# Nanobody replacements at a helix-and-strand face of a plant ADP-ribosyl cyclase/cyclic ADP-ribose hydrolase

## Target and site

The target is an ADP-ribosyl cyclase/cyclic ADP-ribose hydrolase from Myrtoideae, a plant group; the chain shown may be one domain of it. The binder is a nanobody. Every structure and every outcome below is computed, not measured, so each effect on binding is a prediction.

Target sequence: MANSQYQVFLNFRGPDTHYAFTDHLYHGLKDVGVRVFRDDKELPEGEKFGGNLLSAIDNSMIYIPIFSQTYASSIWCLRELAHIVENVSRSNGRKSILPIFFNVEPEDVKLRTSLYKDALLERENKFSGEVEKWREALAEVGKILGWNVKRDQ

Starting nanobody sequence: QVQLQESGGGLVQAGGSLRLSCAASGTSYFYLYMGWYRQAPGKEREFVATIFWLGITDYADSVKGRFTISRDNAKNTVYLQMNSLKPEDTAVYYCAVVVLSRSRYYMAKPYWGQGTQVTVSS

Predicted starting complex, target first:
Amino acid sequence: MANSQYQVFLNFRGPDTHYAFTDHLYHGLKDVGVRVFRDDKELPEGEKFGGNLLSAIDNSMIYIPIFSQTYASSIWCLRELAHIVENVSRSNGRKSILPIFFNVEPEDVKLRTSLYKDALLERENKFSGEVEKWREALAEVGKILGWNVKRDQ
Amino acid sequence: QVQLQESGGGLVQAGGSLRLSCAASGTSYFYLYMGWYRQAPGKEREFVATIFWLGITDYADSVKGRFTISRDNAKNTVYLQMNSLKPEDTAVYYCAVVVLSRSRYYMAKPYWGQGTQVTVSS
Repeated sequence: MANSQYQVFLNFRGPDTHYAFTDHLYHGLKDVGVRVFRDDKELPEGEKFGGNLLSAIDNSMIYIPIFSQTYASSIWCLRELAHIVENVSRSNGRKSILPIFFNVEPEDVKLRTSLYKDALLERENKFSGEVEKWREALAEVGKILGWNVKRDQ
Repeated sequence: QVQLQESGGGLVQAGGSLRLSCAASGTSYFYLYMGWYRQAPGKEREFVATIFWLGITDYADSVKGRFTISRDNAKNTVYLQMNSLKPEDTAVYYCAVVVLSRSRYYMAKPYWGQGTQVTVSS
């Protein structure tokens, strides 16, 4: 049996965290030899969620969702998050989620404010079978003690 | 900013033990990753051990069973307990950390210590 290896998966919306914060995290971990997955490409909404992305999530041990202002407007971020939550729930504690709240509050992620709630409402008709899973994933992860990052003003 | 101070190196006989410490200074930082690396003369720096914020650890195969990494969160200090030392363990040992700043947009980056010498005589 191959020894376990750390693989960190970054789940983020590029435009909100655009290259400064996520780049620093990615390269900081990479510079010390951590294998970090970062998918820089946005897929068209019609593309299927699968392939290398599912494999990367399944093979990761530490998941870092980086919640940002428009995170919930990305169906790909939401699909990744739902799959991450399934992986962690089945892991018997071997996998972990560290949420980062980047210029948002945990209450936004828990859908107690309009910031994420309205984004999901806009998707409800087109993605009705998935939106409930996305709500559940956001609520669950929003309760996890994480790390709040505010932009220095 | 983060400043790292390694200590605990020295000269020891084969079979002996040493405990390295690395104290990280700096308030308002989240220490996501703390690790130890080593570099022998004429060789590339190699990974020794790491501990993540959740207590998840990993070790190089060459030190498994002999070395133990731990951290004291109250002191922001990482330790490397090195038992059953061999001449092959002779190297400069470096600590490294990756931190996140609570208030800083760009503070997810690595910091390296200056290193401490470990010499194991046969």

Numbering is sequential along each chain, not an antibody scheme.

The site combines target helix residues (His24, Leu25, Gly28, Leu29, Val32) with strand residues (Ile62, Ser96, Leu98) and Trp147. Much of it is greasy, with polar groups among the hydrophobic ones. In the starting design, CDR1 places Phe30 on Leu98 and Trp147, and Tyr33 on Val32 and Val34. CDR2 covers Ile62 and its neighbors with Phe52, Trp53, Leu54 and Ile56. CDR3 reaches the helices through Val98 and Ala108, and Trp147 through Leu100 and Arg102.

## Valine 98 to threonine with tyrosine 105 to tryptophan

This CDR3 double mutant changes valine 98 to threonine and tyrosine 105 to tryptophan. It is computed to be unfavorable, and the starting design stays the best design so far. Val98 packs against target Gly28, Leu29 and Val32, while Tyr105 has no steady contact. The more polar threonine probably suits that greasy pocket less well, but the mutant has no reliable modelled pose, and the two effects cannot be separated.

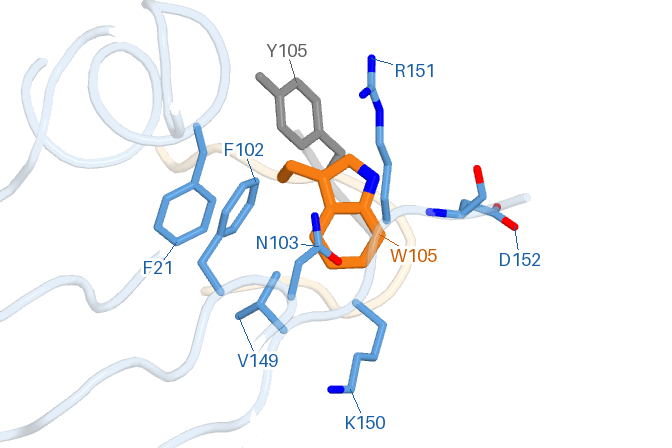
Binder tyrosine 105 to tryptophan, old side chain gray and new one orange, laid onto the earlier design's pose near target residues Phe102, Val149 and Arg151 in blue. Each close-up shows one of several predicted models, with close polar atoms joined by dashes; the discussion ignores those that don't recur across predictions.

## Aspartate 58 to glycine with arginine 102 to phenylalanine

Here aspartate 58 in CDR2 becomes glycine and arginine 102 in CDR3 becomes phenylalanine. Predicted affinity is lower, so this mutant is set aside too. Asp58 touches nothing steadily in the best design so far, whereas Arg102 lies against target Trp147. The new interface is not modelled dependably, so the contacts do not explain the loss or assign it to either replacement.

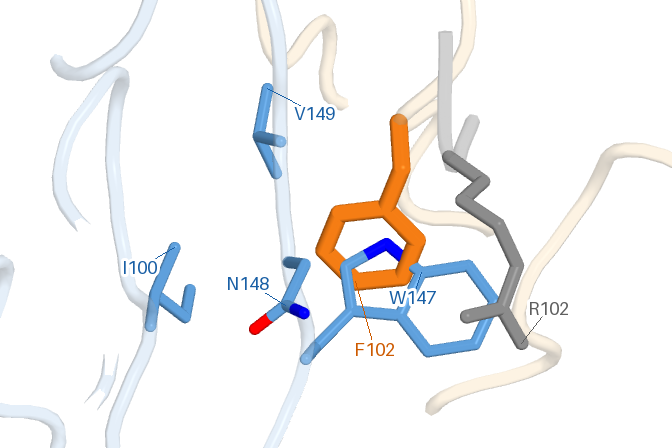
Binder arginine 102 to phenylalanine, laid onto the earlier design's pose, with target residues Ile100, Trp147, Asn148 and Val149.

## Phenylalanine 52 to tryptophan

The next mutant changes phenylalanine 52 to tryptophan in CDR2. It is computed to be strongly favorable and becomes the best design so far. Phe52 packs on target Val34 and Ile62; Trp52 keeps both and adds Val8 and Leu29. The larger aromatic surface likely fills this hydrophobic pocket better. Elsewhere, Pro110 now packs on target Asp31, and Trp112 hydrogen-bonds to it.

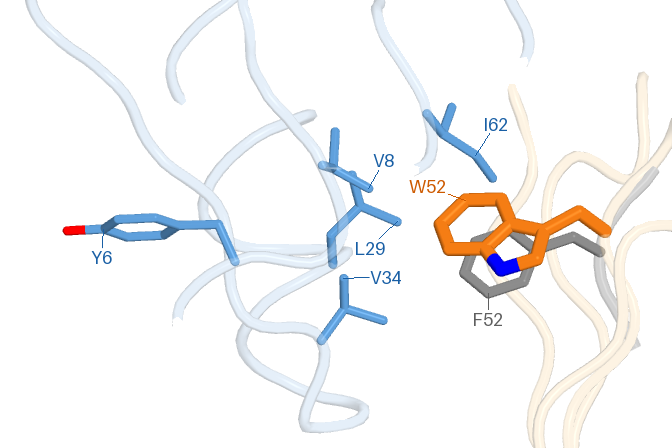
Binder phenylalanine 52 to tryptophan, with target residues Val8, Leu29, Val34 and Ile62.

## Alanine 108 to lysine with proline 110 to leucine

Two CDR3 replacements come together: alanine 108 to lysine and proline 110 to leucine. Predicted affinity is much lower, and the Trp52 design is kept. Ala108 packs on target His24 and Leu25, and Pro110 on Gly28 and Asp31. A long, charged lysine may be hard to fit where a small alanine sat, but no trustworthy pose shows this, and the leucine may share the blame.

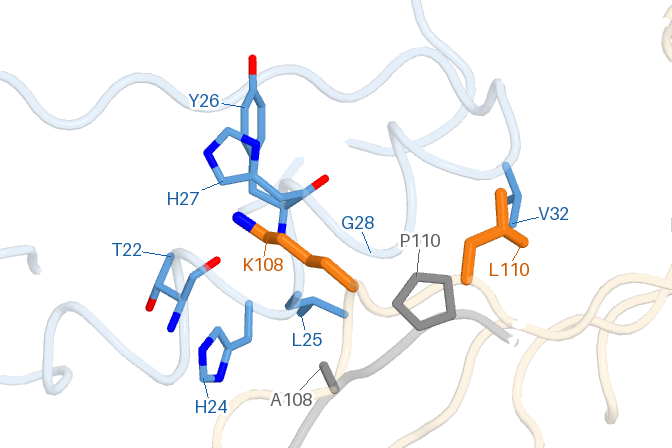
Binder alanine 108 to lysine and proline 110 to leucine, laid onto the earlier design's pose, with target residues His24, Leu25 and Gly28.

## Serine 28 to glycine

Serine 28 in CDR1 is replaced by glycine. Predicted affinity is essentially unchanged, and the best design so far stands. Neither side chain makes steady contact with the target, which fits the flat result.

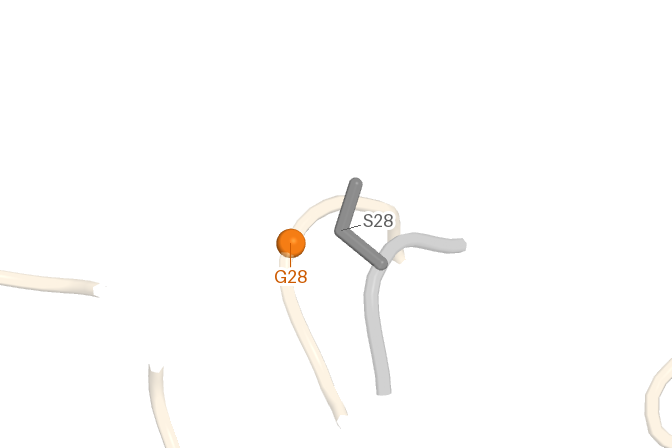
Binder serine 28 to glycine, with no target residue close enough to be drawn.

## Leucine 32 to glutamine

This mutant turns leucine 32, in CDR1, into glutamine. The replacement is computed to be strongly unfavorable and is not carried forward. Leu32 makes light contact with target Leu25, Leu29 and Leu98; Gln32 instead lies against Trp147, and the whole pose shifts. Tyr33, Trp52 and Leu54 gain packing, but the hydrogen bond from Trp112 to Asp31 disappears. A polar side chain is probably a poor match for this leucine-rich patch.

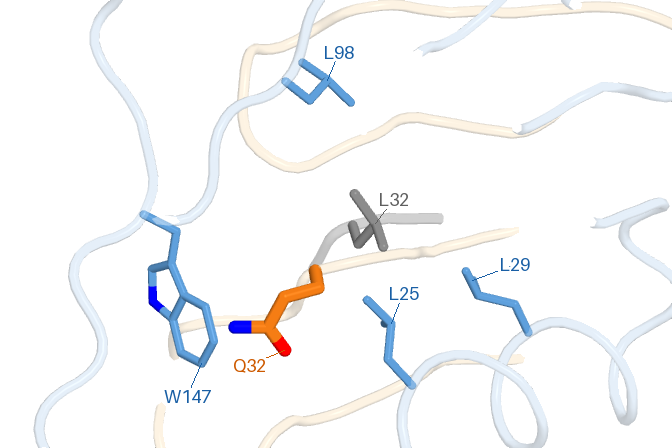
Binder leucine 32 to glutamine, with target residues Leu25, Leu29, Leu98 and Trp147.

## Leucine 54 to aspartate with isoleucine 56 to arginine

Two greasy CDR2 residues change at once: leucine 54 to aspartate and isoleucine 56 to arginine. Predicted affinity is much higher, and this double mutant becomes the best design so far. Leu54 only grazes target Ser96 and Ile97, while Asp54 hydrogen-bonds to Ser96. Ile56 packs on Ile62; Arg56 keeps that packing and adds hydrogen bonds to Ser96 and to the backbone of Arg94. Trp53 also gains packing on Ser96. The new polar pairings plausibly drive the gain, though the share of each replacement is unknown.

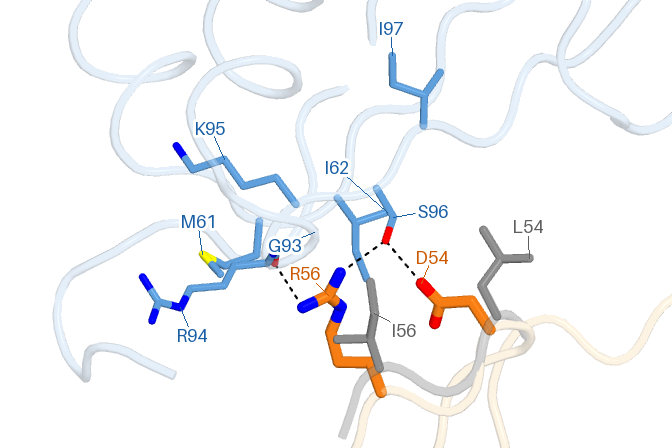
Binder leucine 54 to aspartate and isoleucine 56 to arginine, with target residues Ile62, Arg94, Lys95 and Ser96.

## Phenylalanine 30 to aspartate with arginine 102 to leucine

Phenylalanine 30 in CDR1 becomes aspartate, and arginine 102 in CDR3 becomes leucine. The pair is computed to be unfavorable, leaving the best design so far in place. Phe30 packs on target Leu98 and Trp147, but Asp30 keeps only Trp147. Arg102 packs on Trp147 and shares a backbone-to-backbone hydrogen bond with Lys150; Leu102 has no steady contact. Leu32 gains packing on Leu29. The lost contacts likely outweigh that gain, with the two replacements inseparable.

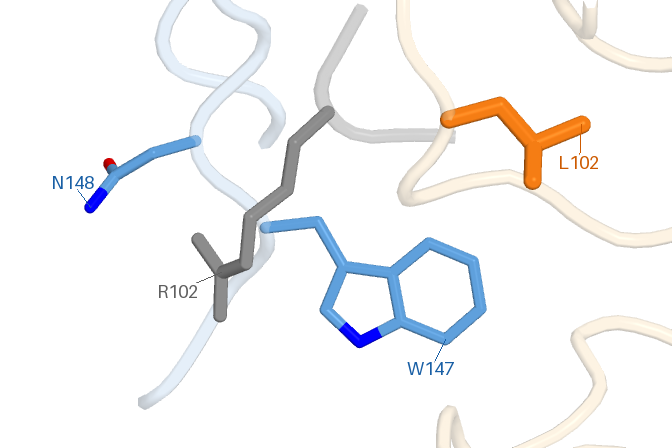
Binder arginine 102 to leucine, with target residues Trp147 and Asn148.

## Proline 110 to serine

Proline 110 in CDR3 is replaced by serine. The change is computed to be favorable, and the mutant becomes the best design so far. Both residues pack on target Gly28 and Asp31, but Ser110 also hydrogen-bonds to Asp31. That added polar contact with an acidic residue is a likely reason for the gain. Trp53 also picks up packing on Ile97, and the backbone of Met107 hydrogen-bonds to His24.

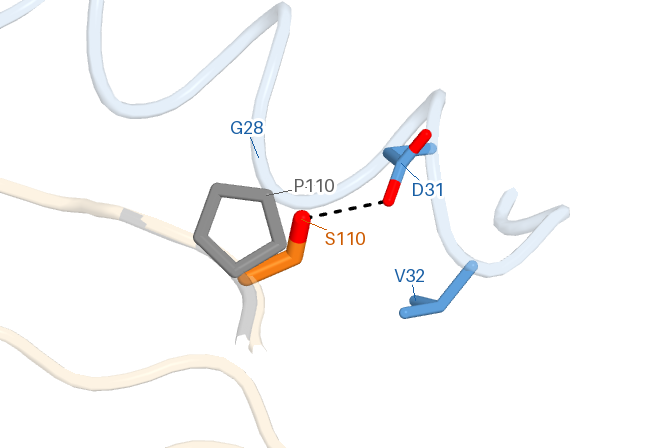
Binder proline 110 to serine, with target residues Gly28, Asp31 and Val32.

## Serine 101 to asparagine with arginine 104 to lysine

Another CDR3 pair changes serine 101 to asparagine and arginine 104 to lysine. Predicted affinity holds level, so nothing is carried forward. Position 101 brushes target Trp147 and position 104 brushes Arg151, before and after alike. Such light, unchanged contacts are consistent with the result.

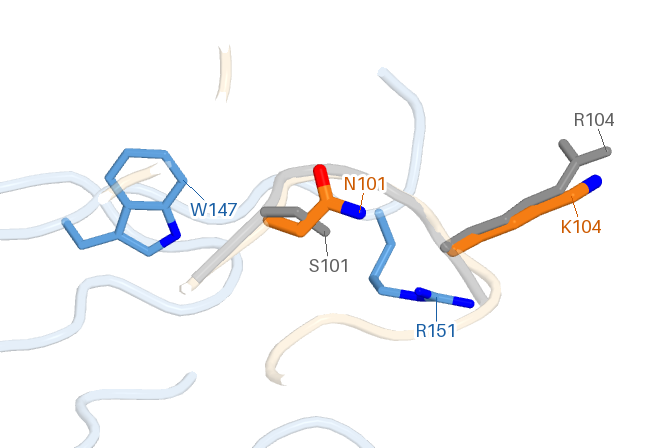
Binder serine 101 to asparagine and arginine 104 to lysine, with target residues Trp147 and Arg151.

## Aspartate 54 to glutamate

Aspartate 54, in CDR2, becomes glutamate. Predicted affinity is lower, and Asp54 is retained. Both acids hydrogen-bond to target Ser96, so charge alone is not enough. With glutamate, Trp53 loses its packing on Ile97 and Arg56 loses its packing on Lys95; the longer side chain may disturb these neighbors.

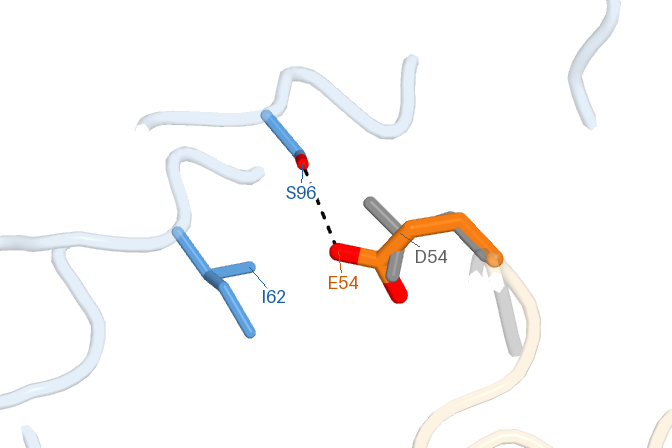
Binder aspartate 54 to glutamate, with target residues Ile62 and Ser96.

## Tyrosine 33 to threonine

In CDR1, tyrosine 33 is changed to threonine. The mutant is computed to be neutral, and the best design so far remains. Tyr33 packs on target Val32 and Val34, whereas Thr33 only skims Leu29 and Val32. The model evidently tolerates the smaller contact, though the contacts do not show what compensates.

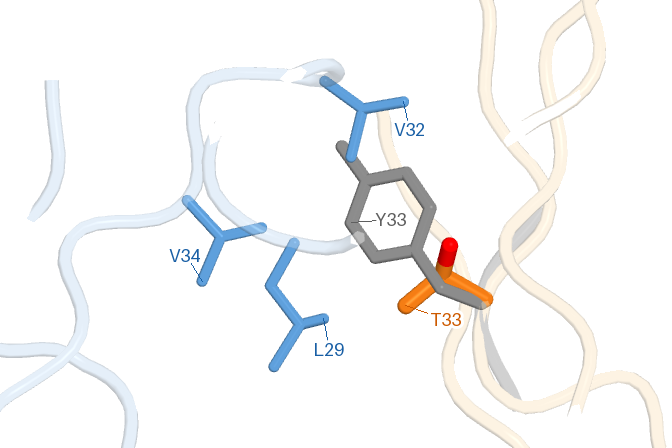
Binder tyrosine 33 to threonine, with target residues Leu29, Val32 and Val34.

## Methionine 107 to histidine

Methionine 107 in CDR3 becomes histidine. No clear change in affinity is predicted, and methionine stays. Both side chains pack on target Ala20, Phe21 and Phe102, and histidine adds His24. The backbone hydrogen bond to His24 survives in both, so the interface is largely conserved.

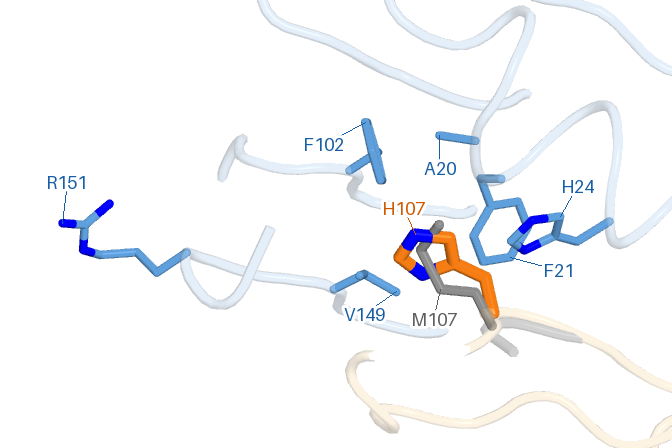
Binder methionine 107 to histidine, with target residues Ala20, Phe21, His24 and Phe102.

## Tyrosine 33 to asparagine

Position 33 is tried again, now from tyrosine to asparagine. This replacement is computed to be strongly unfavorable, and Tyr33 is kept. The tyrosine's packing on target Val32 and Val34 has no dependable modelled counterpart in the mutant. Since threonine is tolerated here, neither lost size nor added polarity alone explains the drop.

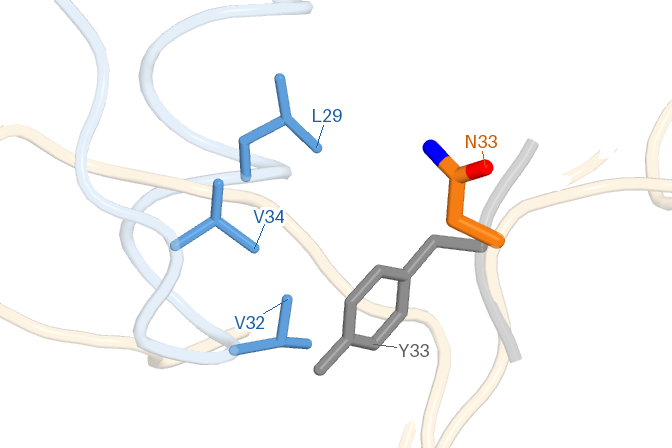
Binder tyrosine 33 to asparagine, laid onto the earlier design's pose, with target residues Leu29, Val32 and Val34.

## Tyrosine 105 to isoleucine

Tyrosine 105 in CDR3 is replaced by isoleucine. Predicted affinity is about the same, and the best design so far is unchanged. Both side chains only glance against target His24, so little seems to depend on this residue's identity.

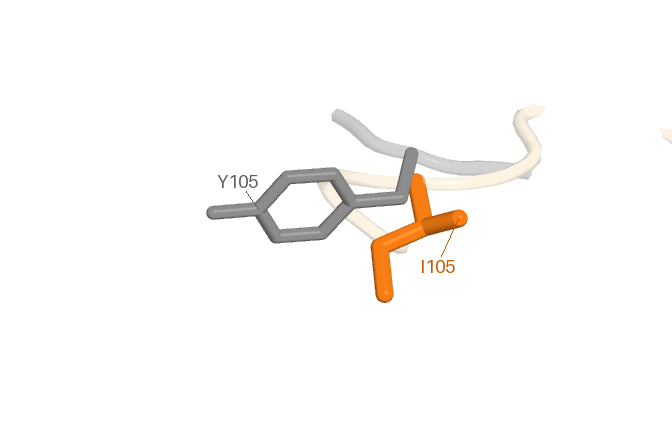
Binder tyrosine 105 to isoleucine, with no target residue close enough to be drawn.

## The final design

The best design overall is the proline 110 to serine mutant, which also carries Trp52, Asp54 and Arg56. Its predicted affinity is much higher than that of the starting design, and its modelled interface is confident.

Final nanobody sequence: QVQLQESGGGLVQAGGSLRLSCAASGTSYFYLYMGWYRQAPGKEREFVATIWWDGRTDYADSVKGRFTISRDNAKNTVYLQMNSLKPEDTAVYYCAVVVLSRSRYYMAKSYWGQGTQVTVSS

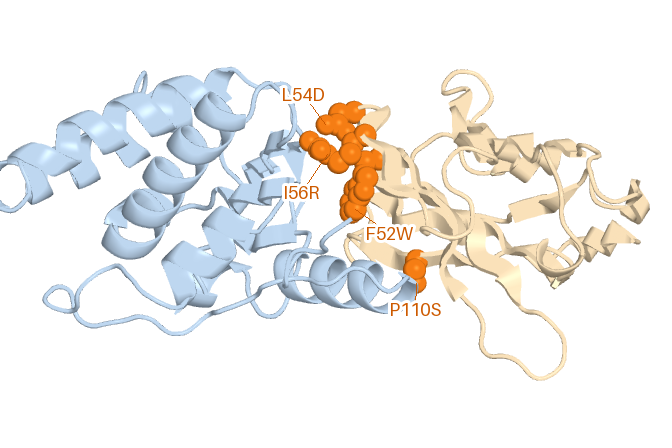
The whole final complex, with the target in pale blue, the binder in pale orange and the side chains that differ from the start as orange spheres.

## What this target wants from a binder

The predictions favor a broad aromatic at position 52, where tryptophan covers target Val8, Leu29, Val34 and Ile62. Beside it, they favor polar partners for the strand edge: aspartate at 54 for Ser96, and arginine at 56 for Ser96 and the Arg94 backbone. These two arrived together, but the glutamate result separately supports the shorter acid at 54.

On the helix side, serine at 110 suits Asp31. Leucine at 32 is preferred over glutamine near the target's leucines. Valine at 98, alanine at 108, and phenylalanine at 30 with arginine at 102 near Trp147 are best kept, more cautiously, because their replacements were tested only in pairs. Position 33 accepts tyrosine or threonine but not asparagine.

Positions 28 and 105 appear permissive for the single replacements tried, as does 107 for histidine; the conservative pair at 101 and 104 is also neutral. The predictions advise against glutamine at 32 and asparagine at 33, and against combining lysine at 108 with leucine at 110.